Engineer: A phenylalanine on a helix, flanked by aromatic loop residues, marks this site on a rhodanese domain-containing protein from Campylobacterales. The binder is a nanobody, numbered sequentially rather than by an antibody scheme.

The target sequence: MLDLGALKSLSTEEFEQKQAEGFAVIDVRRNDEWEQYGIIEGSHKITFFDESGGYDIDKFLAAFSKIVTSKEQPFILVCAHARRTKSIGEFMSLKLNYENIYELEGGINWGWIDKGYQTINP

The starting design: ELQLVESGGGLVQAGGSLTVSCAASGFSLSDFLVGWSRQAPGKERELVAMIYLLGRKRYADTVEGRFTISRDNAKNTLYLQMNSLKPEDTAMYYCVAATIRELPRGLLLVVYWGQGTQVTVSG

Predicted complex (target, then binder):
């Protein structure tokens, strides 16, 4: 399998360790998903893809850059099932040159909620 | 038509050096993430070295310090200089170029591969 980007997949345990180390957690889901399932405590809510699959990179980066201020700063992307975060992570690595991008394996639904971890209200 | 053509492979003794090249046509290498992958018989394909869009280089741990990736944009050619070669470096070496196509709905990874050039390290 070709590994082109800097995106690394974290197990749930690794995710907890990285968050405790101060890695910013960016929840890229939509508002309806946050309302339905909650968020992982400490997450920054910044939608990337709308319901139709559209996106606005400048709008995303305007919010994102307040949290992650350099290309070297590590961060963790979270979506529902780790599908959107692969596309977003590849884009941020290949086109925007972010160097230390992580995702939660299985996303919040399979990698957190299904494993019995708690979420909070958005 | 987009093409990547590798050359320069061959037989070399352990401890020796070899440079493989990848000539690109139909596009500019400077617009892509470019790199070298290898596949030894019976093994999975392994990314060896890459140059990111803005020039940052990365190497697999197994080759760091021994291999050097470089790009000549005027010749649209990617190189891999391999020093201190070991029998374990024996593999088919592939040139790869990748980019993200921004579609109205979604982001599409586009990947191009060369045909490969064989490097055999005896010894």
């Amino acid at each position: 399998m070709l590994d082109l980007g800097a995106l690394k997949s974290l197990s749930t345990e690794e995710f907890e360790q990285k968050q405790a180390e101060g890695f910013a957690v960016i929840d890229v889901r939509r508002n309806d998903e946050w309302e339905q399932y909650g968020i992982i405590e400490g997450s920054h809510k910044i939608t990337f893809f709308d319901e139709s699959g559209g996106y606005d990179i400048d709008k995303f980066l305007a919010a994102f850059s307040k949290i992650v201020t350099s290309k070297e700063q590590p961060f963790i992307l979270v979506c529902a099932h780790a599908r959107r975060t692969k596309s977003i992570g590849e884009f941020m690595s290949l086109k925007l040159n972010y160097e230390n991008i992580y995702e939660l394996e299985g996303g919040i639904n399979w990698g957190w909620i299904d494993k019995g971890y708690q979420t909070i209200n958005p | 038509e987009l093409q990547l053509v590798e050359s320069g492979g061959g037989l070399v003794q352990a401890g020796g050096s070899l440079t493989v090249s990848c000539a690109a046509s139909g596009f500019s290498l400077s617009d892509f993430l470019v790199g070298w992958s290898r596949q030894a018989p019976g093994k999975e394909r392994e990314l060896v070295a890459m140059i990111y869009l803005l020039g940052r280089k990365r190497y697999a741990d197994t080759v760091e310090g021994r291999f050097t990736i470089s790009r000549d944009n005027a010749k649209n050619t990617l190189y891999l200089q391999m020093n201190s070669l070991k029998p374990e470096d024996t593999a088919m070496y592939y040139c790869v170029a990748a980019t993200i196509r921004e579609l109205p709905r979604g982001l599409l990874l586009v990947v191009y591969w060369g045909q490969g050039t064989q490097v055999t390290v005896s010894g």

Analyst: Every structure and every effect on binding here is computed, not measured.

Engineer: The first round is T99Q, in CDR3. Summarise its consequence for binding.

Analyst: Reduced binding is predicted, so the start remains the working design. The binder's Thr99 only grazes the target's Lys95, yet with glutamine the nanobody has no reliable placement. So faint a contact doesn't explain the loss.

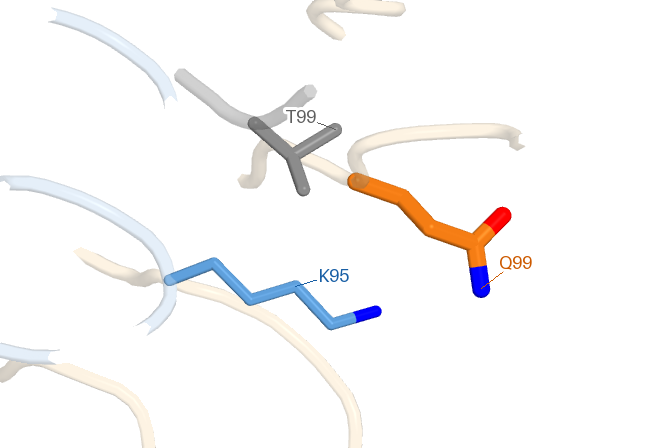
T99Q beside the target's Lys95, with the old side chain gray, the new one orange and target residues blue. In every panel, a dashed line is a polar contact in that particular model; some don't hold up in repeat predictions, and the text doesn't count them.

Engineer: Does I100V, next door, hurt binding?

Analyst: No, it is predicted to help, and it joins the working design. The binder's Ile100 lies against a target helix, at Glu90, Phe91, Leu94 and Lys95. Valine, one carbon smaller, keeps all but Lys95. It is still branched and hydrophobic, and may simply fit that surface more comfortably.

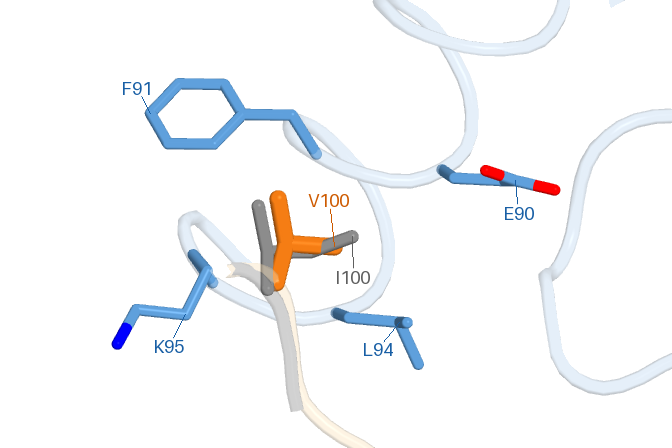
I100V with the target's Glu90, Phe91, Leu94 and Lys95.

Engineer: Can I order V100D without worrying about losing binding?

Analyst: No, predicted binding drops sharply, and valine stays. Its packing against the target's Glu90, Phe91 and Leu94 gives way to a complex too uncertain to read. Aspartate would press a negative charge against two hydrophobic side chains and another acid, probably costing it its water shell while adding repulsion.

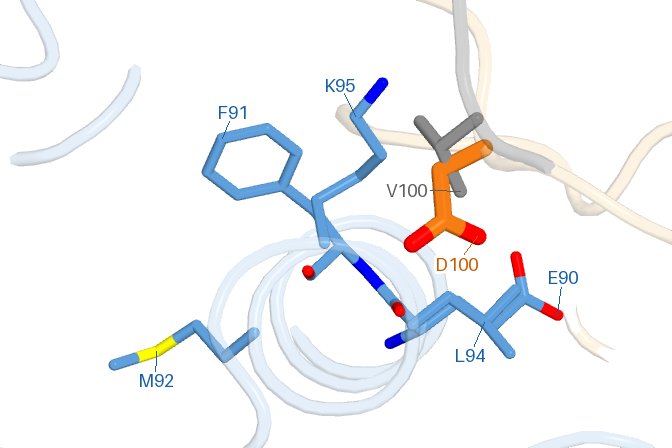
V100D laid onto the earlier design's pose, with the target's Glu90, Phe91, Met92, Leu94 and Lys95.

Engineer: What does L54S, in CDR2, mean for binding?

Analyst: Enhanced binding is predicted, and the mutation is carried forward. The binder's Leu54 rests against Asn97 in a target loop. Serine keeps that contact and adds a hydrogen bond to it through its own backbone, so the smaller side chain may let the main chain settle closer. The gain comes even though the binder's Ala98 and Val111 lose contact with the target's Leu4.

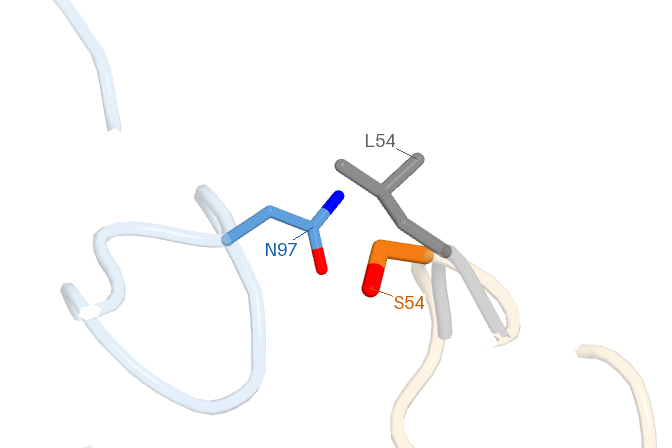
L54S beside the target's Asn97.

Engineer: Does Y52R, in the same loop, hurt?

Analyst: No, it helps in the prediction, and the working design takes it on. The binder's Tyr52 hydrogen-bonds to the backbone of the target's Gly5. Arginine instead bonds to the target's Ser93 and lies against its Glu99. Elsewhere, the binder's Arg56 gains a salt bridge to that glutamate, while its Leu109 leaves the target's Leu4. A long, positive hydrogen-bond donor plausibly suits this polar, acidic patch.

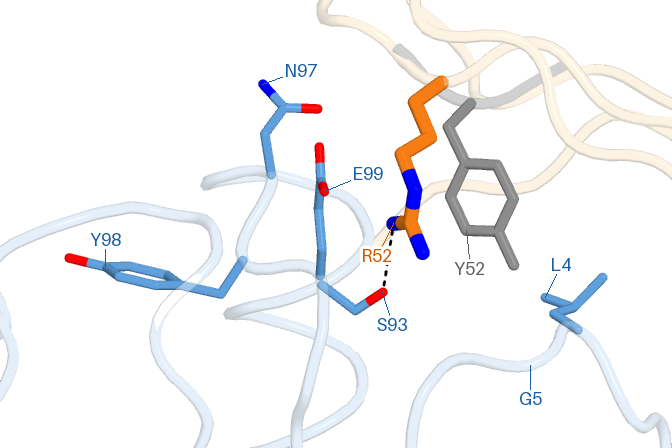
Y52R among target residues including Gly5, Ser93 and Glu99.

Engineer: Is R56F, also in CDR2, safe to order?

Analyst: No, binding is expected to drop, so arginine stays. The binder's Arg56 pairs with the target's Glu99, whereas phenylalanine finds no lasting partner. An uncharged ring cannot replace a salt bridge, which is the likely cost.

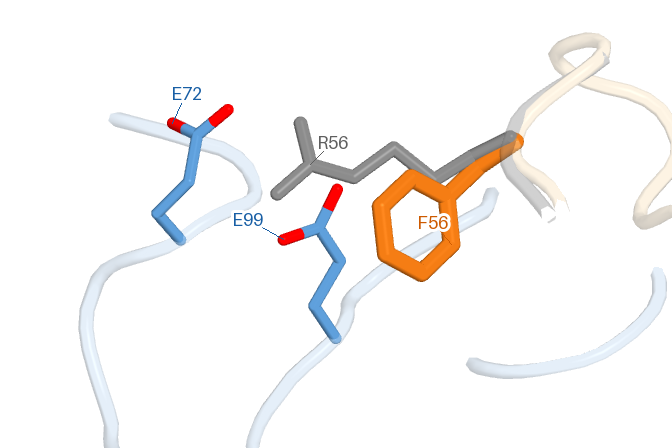
R56F with the target's Glu72 and Glu99.

Engineer: Back in CDR3, sum up the effect of L107P.

Analyst: Greatly reduced binding is predicted, and leucine is kept. The binder's Leu107 nestles among the target's Phe48, Phe49, Tyr55, Ser87 and Phe91, a largely aromatic pocket between loop and helix. With proline, no dependable bound arrangement emerges. Proline reaches less far and constrains the backbone, so it may both empty the pocket and distort CDR3.

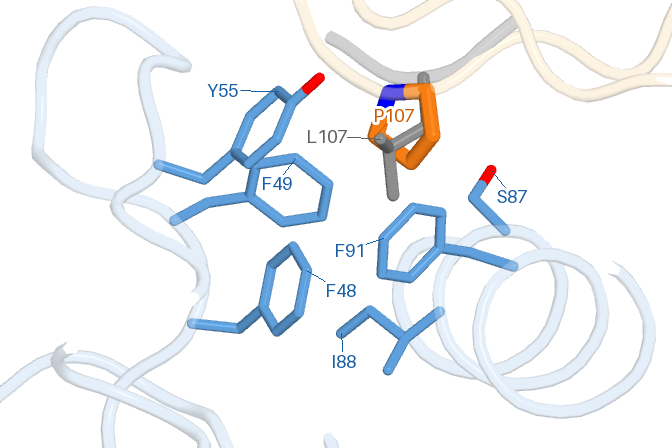
L107P with the target's Phe48, Phe49, Tyr55, Ser87, Ile88 and Phe91.

Engineer: Does E102S hurt binding?

Analyst: Yes, it hurts predicted binding and is set aside. The binder's Glu102, in CDR3, stretches along the target's Tyr55, Ile57 and Phe91, while serine hardly reaches them. Glutamate has two methylene groups behind its charge, and these probably supply packing that a short side chain cannot.

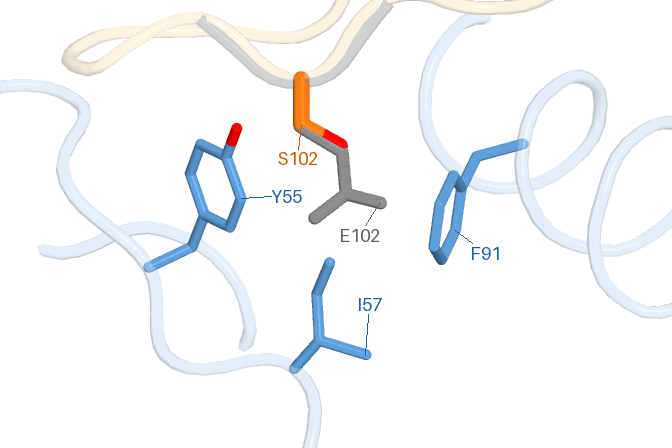
E102S with the target's Tyr55, Ile57 and Phe91.

Engineer: Can I order R52D and expect to keep binding?

Analyst: No, a large drop is predicted, so the binder keeps Arg52. Aspartate gives up the hydrogen bond to the target's Ser93 and the contact with its Glu99, and only brushes its Asn97. The binder's Ser54 also loses both its bond and its packing with that asparagine. A short acid near the target's Glu99 may be repelled, unsettling the rest of CDR2.

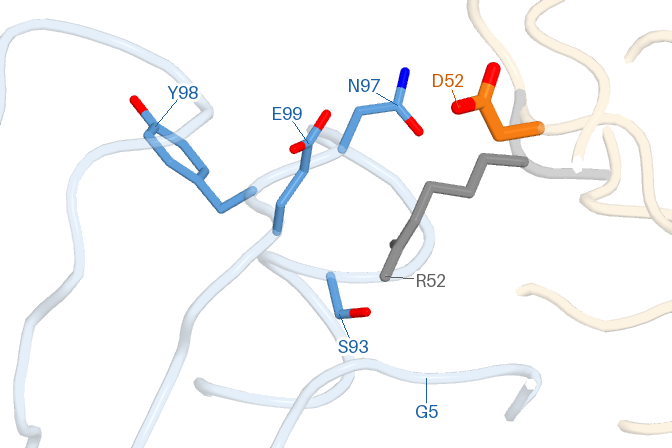
R52D among target residues including Ser93, Asn97 and Glu99.

Engineer: What is the binding consequence of P104S, in CDR3?

Analyst: Essentially unaltered binding is predicted, and the working design keeps proline. The binder's Pro104 skims the target's Gly53, Gly54 and Tyr55, and serine skims the latter two. There is little contact to lose, and the loop apparently manages without proline's rigidity.

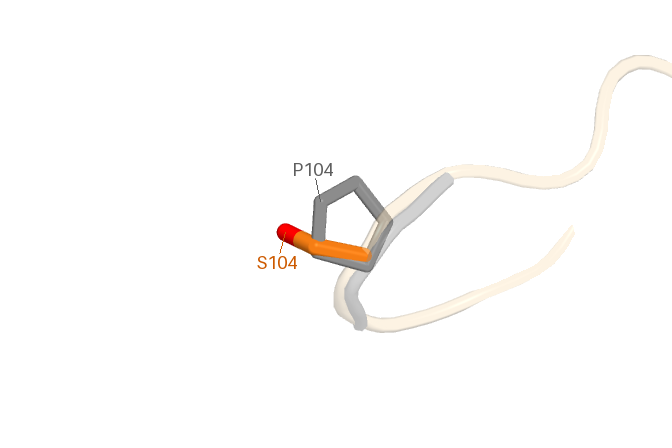
P104S, with no target residue near enough to be drawn.

Engineer: Does L53Q, in CDR2, do any harm?

Analyst: Yes, modelled binding weakens, so leucine stays. The binder's Leu53 leans on the target's Lys95, presumably along the hydrocarbon part of the lysine. Glutamine makes only glancing contact with the target's Leu94, Lys95 and Asn97, and the binder's Ser54 loses its backbone bond to that asparagine. The hydrophobic contact may help hold its neighbour in place.

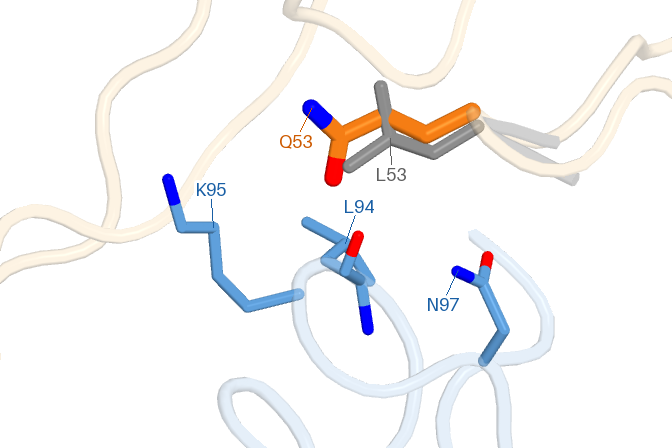
L53Q with the target's Leu94, Lys95 and Asn97.

Engineer: Could I order S54Y without losing binding?

Analyst: No, the prediction is for weaker binding, and serine is retained. Tyrosine still touches the target's Asn97, but the backbone hydrogen bond disappears. Leucine lacks that bond too, which suggests that bulk at this position keeps the main chain from its partner.

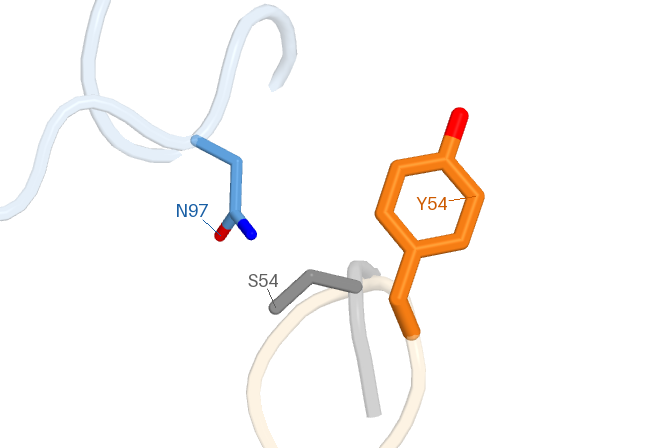
S54Y beside the target's Asn97.

Engineer: Summarise what G106V does in CDR3.

Analyst: Predicted binding is about the same, and glycine stays. The binder's Gly106 uses its backbone to hydrogen-bond with the target's Gly53 backbone and with its Tyr55. Valine loses both bonds and just grazes the tyrosine. However, the binder's Glu102 gains a salt bridge to the target's Lys95, and its Arg105 settles against the target's Gly53. Those gains may offset the losses.

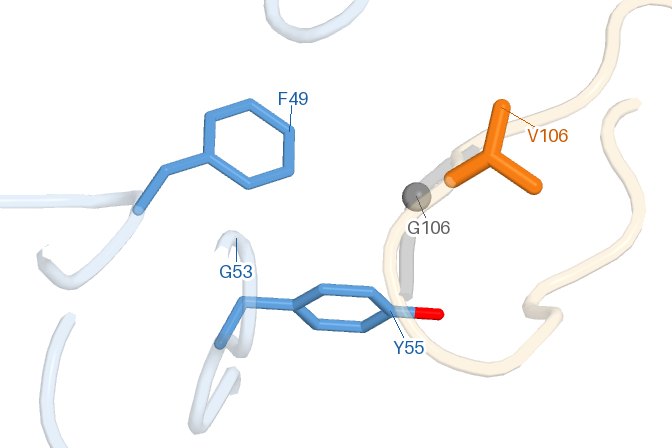
G106V with the target's Phe49, Gly53 and Tyr55.

Engineer: Does A98Y, at the base of CDR3, hurt binding?

Analyst: Yes, it is predicted to hurt, so alanine remains. Both side chains contact the target's Leu4. With tyrosine, the binder's Met50 and Leu109 also reach that leucine, and its Arg58 meets the target's Leu2. But the binder's Ser54 loses its bond and packing with the target's Asn97. The large ring may shift the nanobody toward the target's N-terminus at the expense of a more valuable contact.

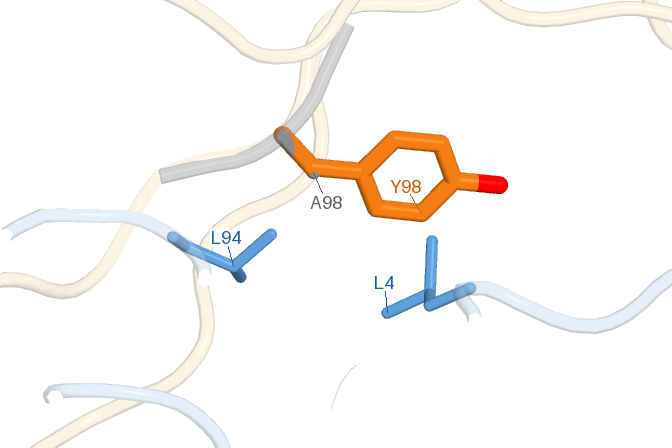
A98Y with the target's Leu4 and Leu94.

Engineer: Can I order E102L without worrying about binding?

Analyst: No, binding is predicted to fall steeply, and glutamate stays. The binder's Glu102 lies along the target's Tyr55, Ile57 and Phe91, which might seem to invite leucine, yet that variant cannot be placed with any confidence. Since serine also does worse, glutamate's reach and charge may both matter, though the contacts don't explain why leucine costs so much more.

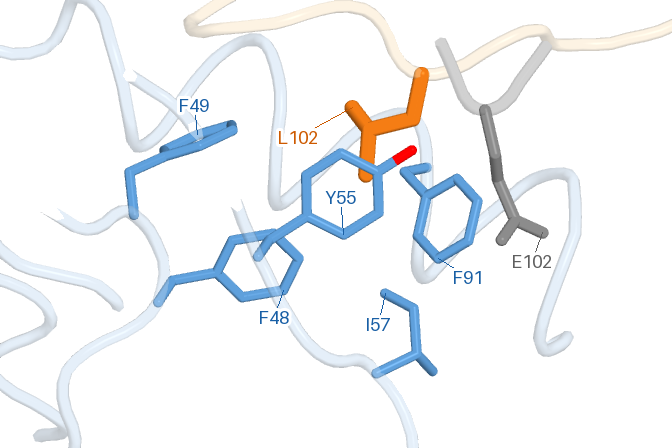
E102L with the target's Phe48, Phe49, Tyr55, Ile57 and Phe91.

Engineer: Which design comes out best overall?

Analyst: The one carrying Y52R+L54S+I100V. Its predicted binding is far better than the starting design's, and its interface is modelled with confidence.

Its sequence: ELQLVESGGGLVQAGGSLTVSCAASGFSLSDFLVGWSRQAPGKERELVAMIRLSGRKRYADTVEGRFTISRDNAKNTLYLQMNSLKPEDTAMYYCVAATVRELPRGLLLVVYWGQGTQVTVSG

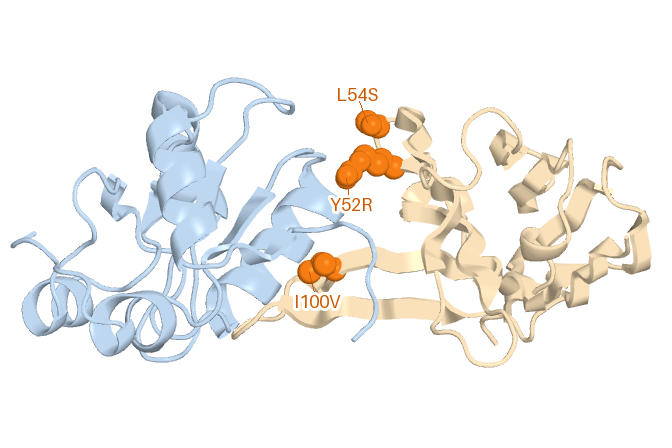
The whole final complex, with the target pale blue, the binder pale orange and the side chains that differ from the start as orange spheres.

Engineer: So what does this target want from a binder?

Analyst: The predictions favor a CDR3 that fits closely around the target's Phe91. That means leucine at binder position 107 for the aromatic pocket, a compact hydrophobic valine at 100 against the helix, and glutamate at 102 along the target's Tyr55 and Ile57. The backbones of the binder's Leu103 and Gly106 add hydrogen bonds to that tyrosine, although valine is tolerated at 106, as is serine at 104.

In CDR2, they favor arginines at 52 and 56 facing the target's Glu99, leucine at 53 against its Lys95, and a small serine at 54 whose backbone can bond to its Asn97. Hydrophobic contacts complete the modelled interface, though no round probes them: the binder's Leu33 on the target's Leu94, Leu47 on its Leu4, and Val111 and Trp113 on its Leu2.

The predictions argue most strongly against aspartate at binder positions 52 or 100, proline at 107 and leucine at 102. They also disfavor bulk at 54 or 98, glutamine at 53 or 99, phenylalanine at 56 and serine at 102.